# Designing a minibinder against the Bacillus exosporium leader peptide

The target is the exosporium leader peptide from Bacillus.

Target sequence: MDEFLSSAAINPNLVGPTLPPVPPFTLPTGPTGPTGPTGPTGPTGPTGSLSVAYGTFWQTEIITVPFESPFSFNQAAPMVGGISLLNPTTINITQAGDYRISFISSINLTVALSFPYSPTISILLNNSLIPNFKATFGLSILDPEDVDCAQLIGDTILSVPANSTLQLINNSFVGDTDIRTCDNGINALELNIIKLN

Starting design: GKKLPFTAEIPSLSGEEFEVTENVTYDEYEEKLAASDDPDAAEILSIGGNIFEHYKEEGAETADVTLKREDGKVRLTLEAEV

The predicted pose of the binder on its target:
């Protein structure tokens, strides 16, 4: 019996002898029939198929990301067109295309750092860095003064093969340092992915 | 223990609003969504299944699953503790 859909008998209706304690996820059973099939794909764009795809991922917890480790996300909305999380550190992109990928990370400057500090974040596509420092972004902080958090921003356009994985990786190769995000309650890491074609 | 929160939101294929919360194992999560006739069930299963599998690797046996459809969107929340 499907416990999400009321009791079995879902008495082909929503009426059961005793309602299960779990509300159904549920298909309406009355005058509303099943939702119809997804409508046709929209019109093809000027060159080739232009299926939309986009997603936003962010992190609401303080995280410490060791050198050469990926950043994690615990929030994902929206997710359209084959963009999703395979696990907290790994974004899946099913459709090939040119994508704009941008992120901002708030970097904690107050925890166990020595200065100068050069935090560096790179995009990892299919477990590989992008050659020639494309998609590698960093700060160079000689003296934090009274600043507790610094913003590290990346923004690039990448050609992405079908069924690719994407991660943000701590690539702070000057000093092989960890990155810690700034305080909870702010959006300390956010990544956007938008298919351009 | 350590809390493992996750939230995702997708556009909904249905206008029927609902909200449900249940503590489930991964197998229960998969079974319930695989059996569902809801038009969003397959995508919810895929998204949450990937995350729930990660929670199992972290040592969580169950998660609190909340599904809410409202305003043309479905929100999935998974919360586990290890």
């Amino acid at each position: 019996m499907d416990e999400f859909l009321s009791s079995a008998a879902i008495n082909p209706n929503l009426v059961g002898p005793t309602l299960p304690p779990v509300p159904p996820f549920t298909l309406p059973t009355g005058p509303t029939g099943p939702t119809g099939p997804t409508g046709p794909t929209g019109p093809t764009g000027p060159t080739g198929s232009l299926s939309v795809a986009y997603g936003t991922f962010w992190q609401t917890e303080i995280i410490t990301v060791p050198f050469e480790s990926p950043f994690s996300f615990n929030q994902a909305a929206p997710m359209v067109g084959g963009i999703s999380l395979l696990n907290p550190t790994t974004i899946n992109i099913t459709q090939a295309g040119d994508y704009r990928i941008s992120f901002i990370s708030s970097i904690n400057l107050t925890v166990a750092l020595s200065f100068p500090y050069s935090p560096t974040i790179s995009i990892l596509l299919n477990n590989s860095l992008i050659p020639n420092f494309k998609a590698t972004f960093g700060l160079s902080i000689l003296d934090p003064e009274d600043v507790d958090c610094a913003q590290l921003i990346g923004d690039t356009i990448l050609s992405v093969p079908a069924n690719s994985t994407l991660q943000l990786i701590n690539n702070s190769f000057v000093g092989d340092t960890d990155i810690r995000t700034c305080d909870n309650g702010i959006n300390a890491l956010e990544l956007n992915i938008i298919k351009l074609n | 223990g350590k809390k493992l929160p996750f939230t995702a939101e997708i556009p909904s294929l249905s206008g029927e609003e609902f909200e449900v919360t249940e503590n489930v194992t991964y197998d229960e999560y998969e079974e319930k969504l695989a059996a569902s006739d809801d038009p969003d069930a397959a995508e919810i299963l895929s998204i949450g299944g990937n995350i729930f599998e990660h929670y199992k690797e972290e040592g969580a046996e169950t998660a609190d699953v909340t599904l809410k459809r409202e305003d043309g969107k479905v929100r999935l929340t998974l919360e586990a503790e290890v």

Every structure and every outcome below is computed by a model, not measured, so whether any of these designs really binds is unknown.

## N50L

N50 sits on helix 2 of the binder. What happens when N50L replaces its polar amide with a nonpolar side chain of similar size?

Prediction: the substitution is computed to be highly unfavorable, and the starting design remains the running best. In that design, N50's side chain hydrogen-bonds to the backbone of the target's L85 and also rests against L86. With L50, the model no longer places the binder with confidence. A likely reason is that leucine's side chain cannot form a hydrogen bond, so the polar contact has no replacement.

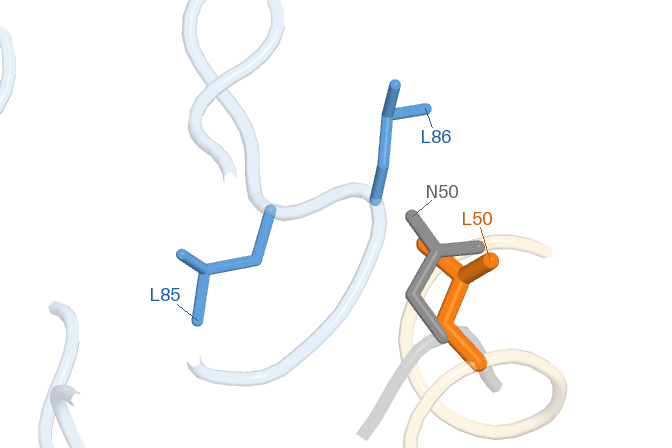
Close-up of N50L beside the target's L85 and L86, with the old side chain in gray, the new one in orange and the target's residues in blue. Here and below, any dashes link polar atoms that lie close in one sampled model; only those that persist from model to model count as bonds in the text.

## E22A

E22 is on strand 2 of the binder. Does E22A, which removes a negative charge and most of the side chain, change the ranking?

Prediction: hardly at all. Predicted affinity stays about level with the running best, which is still the starting design. E22 only grazes the target's V22, whereas A22 sits against the target's L5. The pose also shifts, and the binder's I51 loses its contact with L85. Perhaps the small gain and the small loss roughly cancel.

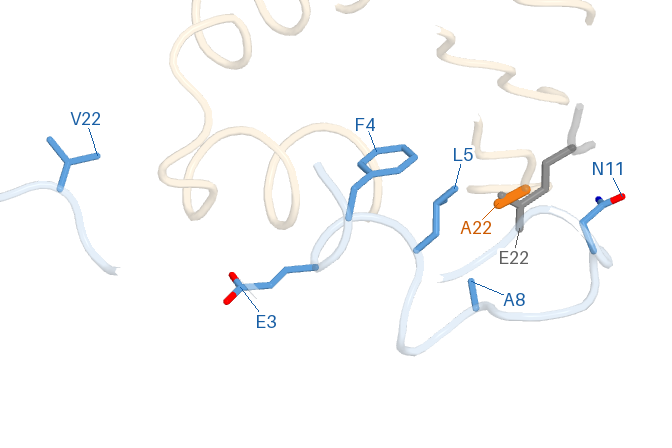
Close-up of E22A, with the target's E3, F4, L5, A8, N11 and V22 drawn.

## F6H

F6 lies on strand 1. How does the design fare when F6H swaps a nonpolar aromatic ring for a smaller, more polar one?

Prediction: it ranks far lower than the starting design, which stays the running best. F6 packs against the target's N74 and L85, but the model finds no trustworthy placement for the H6 variant. Histidine's greater polarity probably makes it a poorer partner for the nonpolar L85.

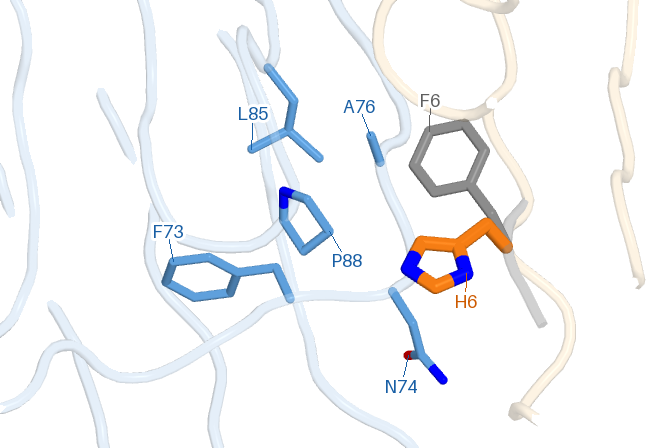
Close-up of F6H laid onto the earlier design's pose, with the target's F73, N74, A76, L85 and P88 drawn.

## T21S + E22A + V24L + K32V

Three of these substitutions fall on strand 2, and K32V is on helix 1. What does the set do when made together in the starting design?

Prediction: this design outperforms the starting design in silico and becomes the running best. K32 packs on the target's F4, while V32 packs on F25 instead. A22 and L24 also pack on F25, and S21 lightly touches P23 and F25. Elsewhere, F18 gains L27 and P28, and L33 gains L27. The shifted pose has costs too: A8 loses its packing on A76, and I51 loses L85 and N87. The gain plausibly comes from more nonpolar surface around the aromatic F25. E22A alone changes little, but nothing here separates the other three.

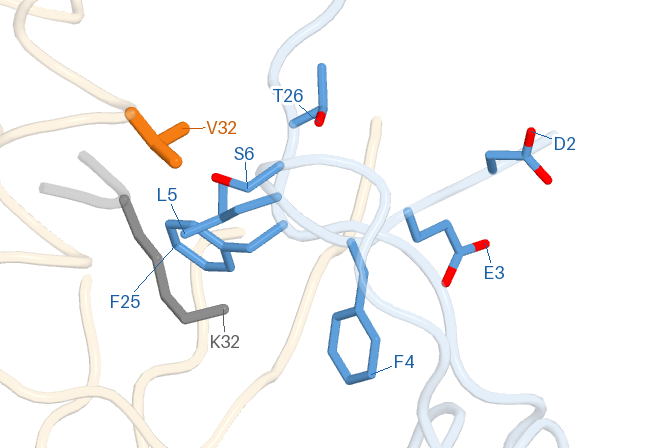
Close-up of K32V, with the target's D2, E3, F4, L5, S6, F25 and T26 drawn.

## L13E + E30L + D37K + H54D

These substitutions are spread across two loop positions, 13 and 37, and two helix positions, 30 and 54. Three of them alter charge outright, and H54D introduces an acid. What is the combined effect?

Prediction: the set is predicted to diminish binding severely, so the four-substitution design remains the running best. There, D37's side chain hydrogen-bonds to the backbone of the target's G30, and H54 packs on P88. L13 and E30 have no lasting contact. The new design has no pose the model trusts. Reversing the charge at position 37 may cost the G30 bond, but with four changes at once the blame cannot be assigned.

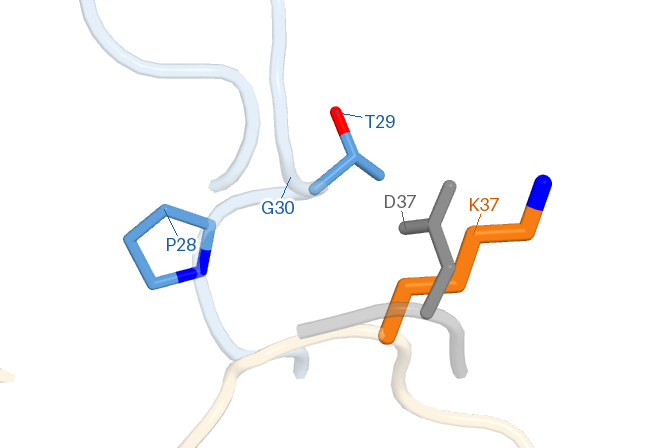
Close-up of D37K, with the target's P28, T29 and G30 drawn.

## E9F

E9 is on strand 1. What if E9F replaces its acidic side chain with a large aromatic one?

Prediction: predicted affinity decreases sharply, and the running best is unchanged. In it, E9's backbone forms hydrogen bonds with the backbone of the target's A76, while its side chain packs on A77. F9 leaves the model without a confident arrangement. The backbone bonds do not depend directly on side-chain identity, so a reasonable inference is that the bulky ring fits poorly beside these small alanines.

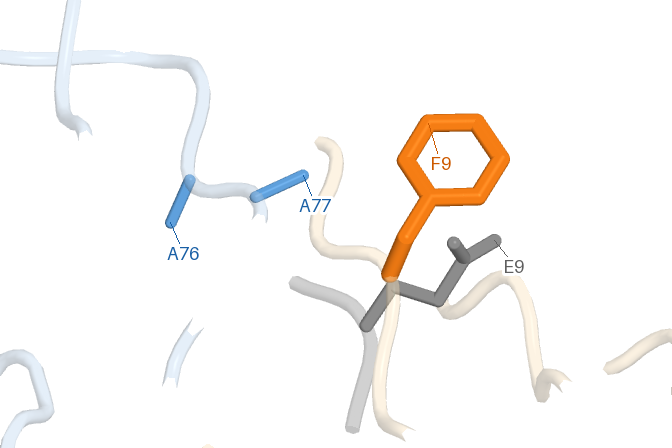
Close-up of E9F, with the target's A76 and A77 drawn.

## A8V

A8, also on strand 1, has one of the smallest side chains available. How does the modest enlargement A8V rank?

Prediction: it ranks far lower than the running best, which is kept. A8 makes only slight contact with the target's A76 and M79, yet V8 is enough to deprive the model of a reliable pose. The contacts lost are too small to explain so large a drop; extra bulk at a tight spot is one possible cause.

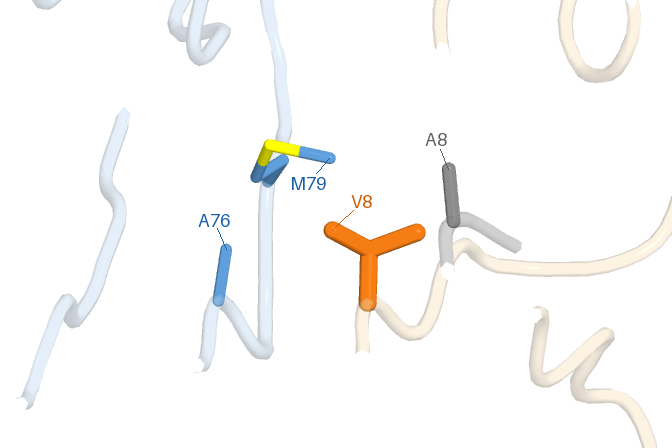
Close-up of A8V, with the target's A76 and M79 drawn.

## A8H

The same position can take a polar ring instead. Does A8H fare differently from the valine version?

Prediction: no. It underperforms the running best in silico by a wide margin, and that design is again retained. The alanine's light touch on A76 and M79 gives way to a variant with no dependable pose. Since valine is nonpolar and histidine polar, the feature they share, greater size than alanine, is the likelier problem.

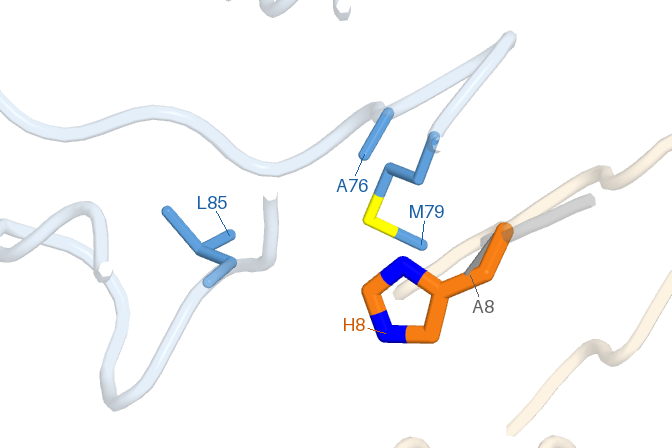
Close-up of A8H, with the target's A76, M79 and L85 drawn.

## T7E + S12L + L24K + V32S

Here strand 1 receives an acid at position 7, the nearby loop a leucine at 12, strand 2 a lysine at 24 and helix 1 a serine at 32. How does the combination rank?

Prediction: it is computed to be strongly unfavorable, and the running best stands. T7's backbone pairs by hydrogen bonds with the backbones of the target's N74 and A76, L24 and V32 both pack on F25, and S12 has no steady contact. None of this is confidently reproduced in the variant. Putting polar or charged groups at 24 and 32, against the nonpolar F25, may be part of the cause, though the set does not isolate any one substitution.

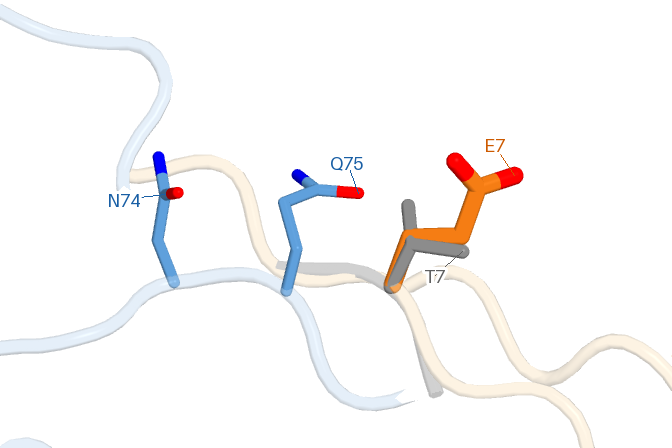
Close-up of T7E laid onto the earlier design's pose, with the target's N74 and Q75 drawn.

## F18M

F18 is on strand 2. Can F18M, which keeps a sizeable nonpolar side chain but gives up the aromatic ring, do the same job?

Prediction: not quite. The substitution is predicted to diminish binding, plainly but not drastically, and the running best remains in place. Both F18 and M18 pack on the target's L27 and P28, and I51 even gains a contact with P88. The contact list therefore does not show the loss; the missing aromatic ring, which can pack well against proline, is a tentative explanation.

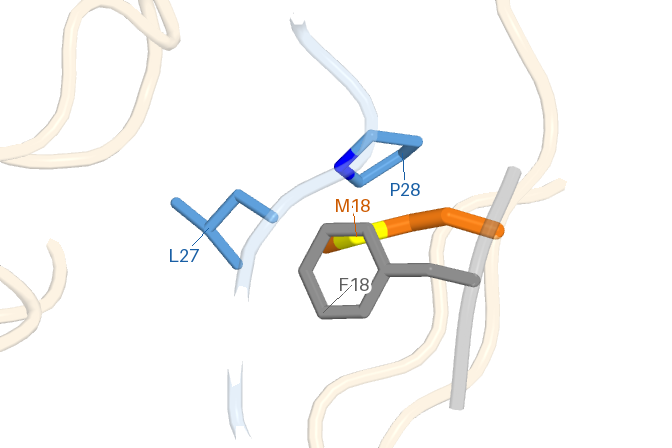
Close-up of F18M, with the target's L27 and P28 drawn.

## S14N

S14 is in a loop. What does S14N do by exchanging one small polar side chain for a slightly larger one?

Prediction: predicted affinity is practically unchanged, so the running best carries on as before. Neither S14 nor N14 holds a steady contact with the target. A polar-for-polar exchange at a place with little contact would be expected to matter little.

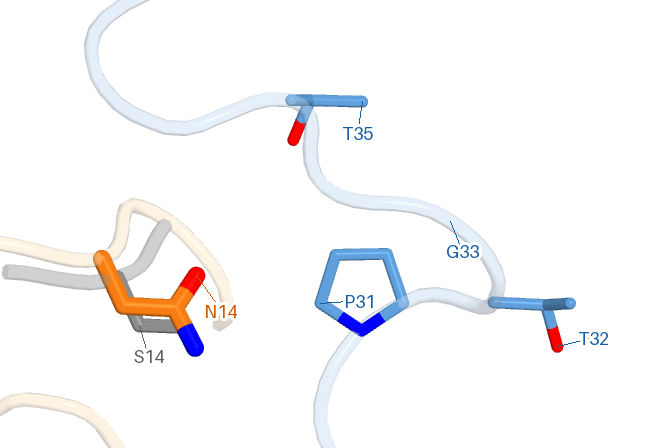
Close-up of S14N, with the target's P31, T32, G33 and T35 drawn.

## T7R + S12N + D38Q

Position 7 now receives a positive charge, alongside a polar change at 12 and the loss of a negative charge at loop position 38. What follows?

Prediction: the design ranks far below the running best, which is not replaced. T7 contributes backbone hydrogen bonds with N74 and A76, D38 packs on the target's L27, and S12 makes no lasting contact. The model cannot settle the variant with confidence. A long, charged side chain at 7 may be unwelcome, but the other two changes cloud that reading.

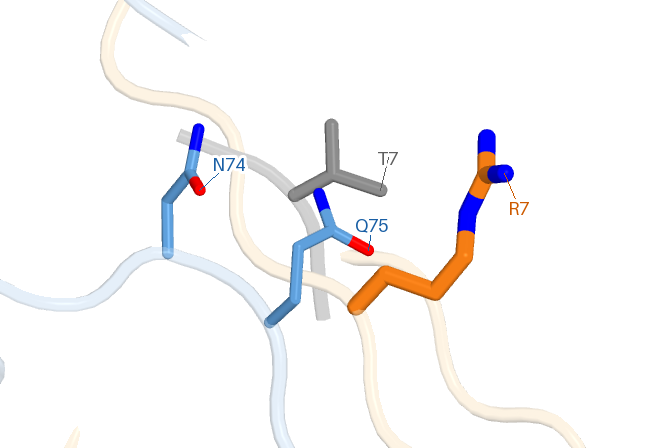
Close-up of T7R, with the target's N74 and Q75 drawn.

## H54F

H54 is on helix 2. What is the effect of H54F, which makes its aromatic side chain larger and nonpolar?

Prediction: the substitution is predicted to boost binding, and this design becomes the running best. Both H54 and F54 pack on the target's P88. The pose shifts, and the neighboring I51 now reaches P88 as well. The less polar ring is probably a better match for proline's nonpolar surface.

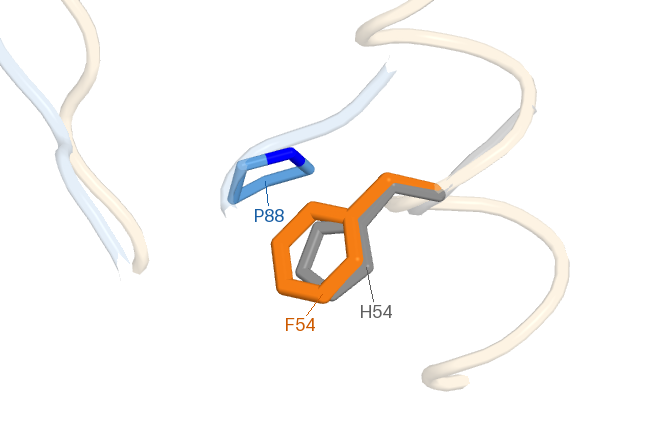
Close-up of H54F, with the target's P88 drawn.

## P5E + P11Y + A22W

Two prolines on strand 1 become an acid and an aromatic residue, while strand 2 exchanges a small alanine for a large tryptophan. How does this set compare?

Prediction: it ranks much higher than the previous design and takes over as the running best. P11 packs on the target's V80 alone, whereas Y11 covers Y54, P78 and V80. Position 22 packs on F25 before and after. P5 rests on E61, but E5 only brushes N74. The pose shifts as well: I47 gains S84, and I51 gains L85 and N87. The larger aromatic side chains plausibly bury more surface, though the credit cannot be divided among the three.

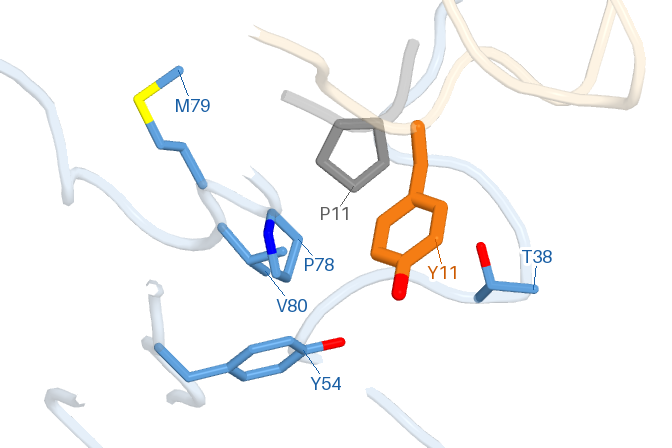
Close-up of P11Y, with the target's T38, Y54, P78, M79 and V80 drawn.

## E5D + S12Y + W22N + E28D

Two acids are shortened, at 5 and 28, while loop position 12 gains an aromatic ring and strand 2 loses one at 22. What is the net result?

Prediction: predicted affinity falls steeply, and the running best keeps its place. D5 lies close to the target's E61, which has the same charge. N22 still packs on F25 and adds P24, while F6 gains A76, and L24 and V65 gain F25. D38 loses L27, and positions 12 and 28 have no steady contact either way. Repulsion between D5 and E61 may contribute, but the contacts as a whole do not account for so large a fall.

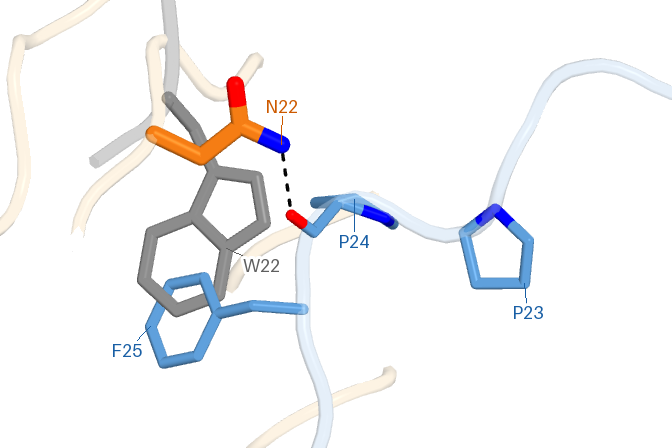
Close-up of W22N, with the target's P23, P24 and F25 drawn.

## A8F + L13M + D38Q + F54K

This set enlarges strand position 8, alters loop positions 13 and 38, and puts a positive charge at helix position 54. Where does it rank?

Prediction: far lower than the running best, which stands. In that design A8 barely meets A76 and M79, L13 grazes P34, D38 packs on L27 and G30, and F54 packs on P88. The variant yields no reliable pose. Bulk at position 8 could be enough to cause this, given the valine and histidine results, but the set does not prove it.

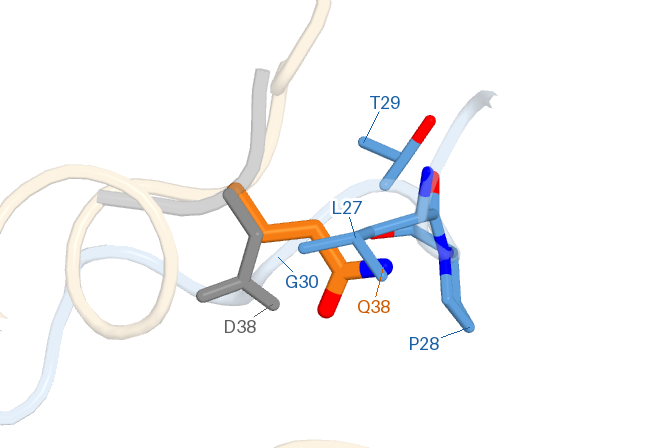
Close-up of D38Q laid onto the earlier design's pose, with the target's L27, P28, T29 and G30 drawn.

## The overall best design

The design that introduces P5E + P11Y + A22W is the overall best, and is predicted to bind far better than the starting design. It also carries T21S, V24L, K32V and H54F.

Final design: GKKLEFTAEIYSLSGEEFEVSWNLTYDEYEEVLAASDDPDAAEILSIGGNIFEFYKEEGAETADVTLKREDGKVRLTLEAEV

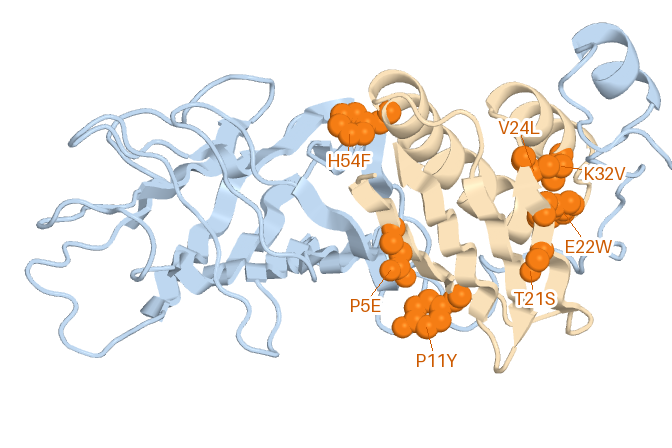
The whole final complex, with the target in pale blue, the binder in pale orange and the side chains that differ from the start shown as orange spheres.

## What this target wants from a binder

The predictions favor a strand that pairs with the target's N74 to A76 stretch through the backbones of T7 and E9. Along it, position 6 favors phenylalanine over histidine, and position 8 should stay as small as alanine. Phenylalanine does badly at 9, and both sets that put a charge at 7 fail. I10, never varied, packs on M79, while tyrosine at 11 covers Y54, P78 and V80 in the best design.

Around the target's F25, L27 and P28, the predictions favor nonpolar side chains. F18 outranks methionine, V20 packs on F25 untested, and valine at 32 appears in a successful set. Tryptophan at 22 belongs to the best design, though its own share is unknown. D38 packs on L27 and G30, and both sets replacing it with glutamine fail, without isolating it.

On helix 2, N50 should keep the side chain that hydrogen-bonds to L85's backbone. I47 and I51, also unvaried, offer nonpolar surface to the M79 and L85 to P88 regions, and position 54 favors phenylalanine against P88. What to avoid is bulk at 8, loss of the polar group at 50 and, more tentatively, charge at 7, 24 or 54.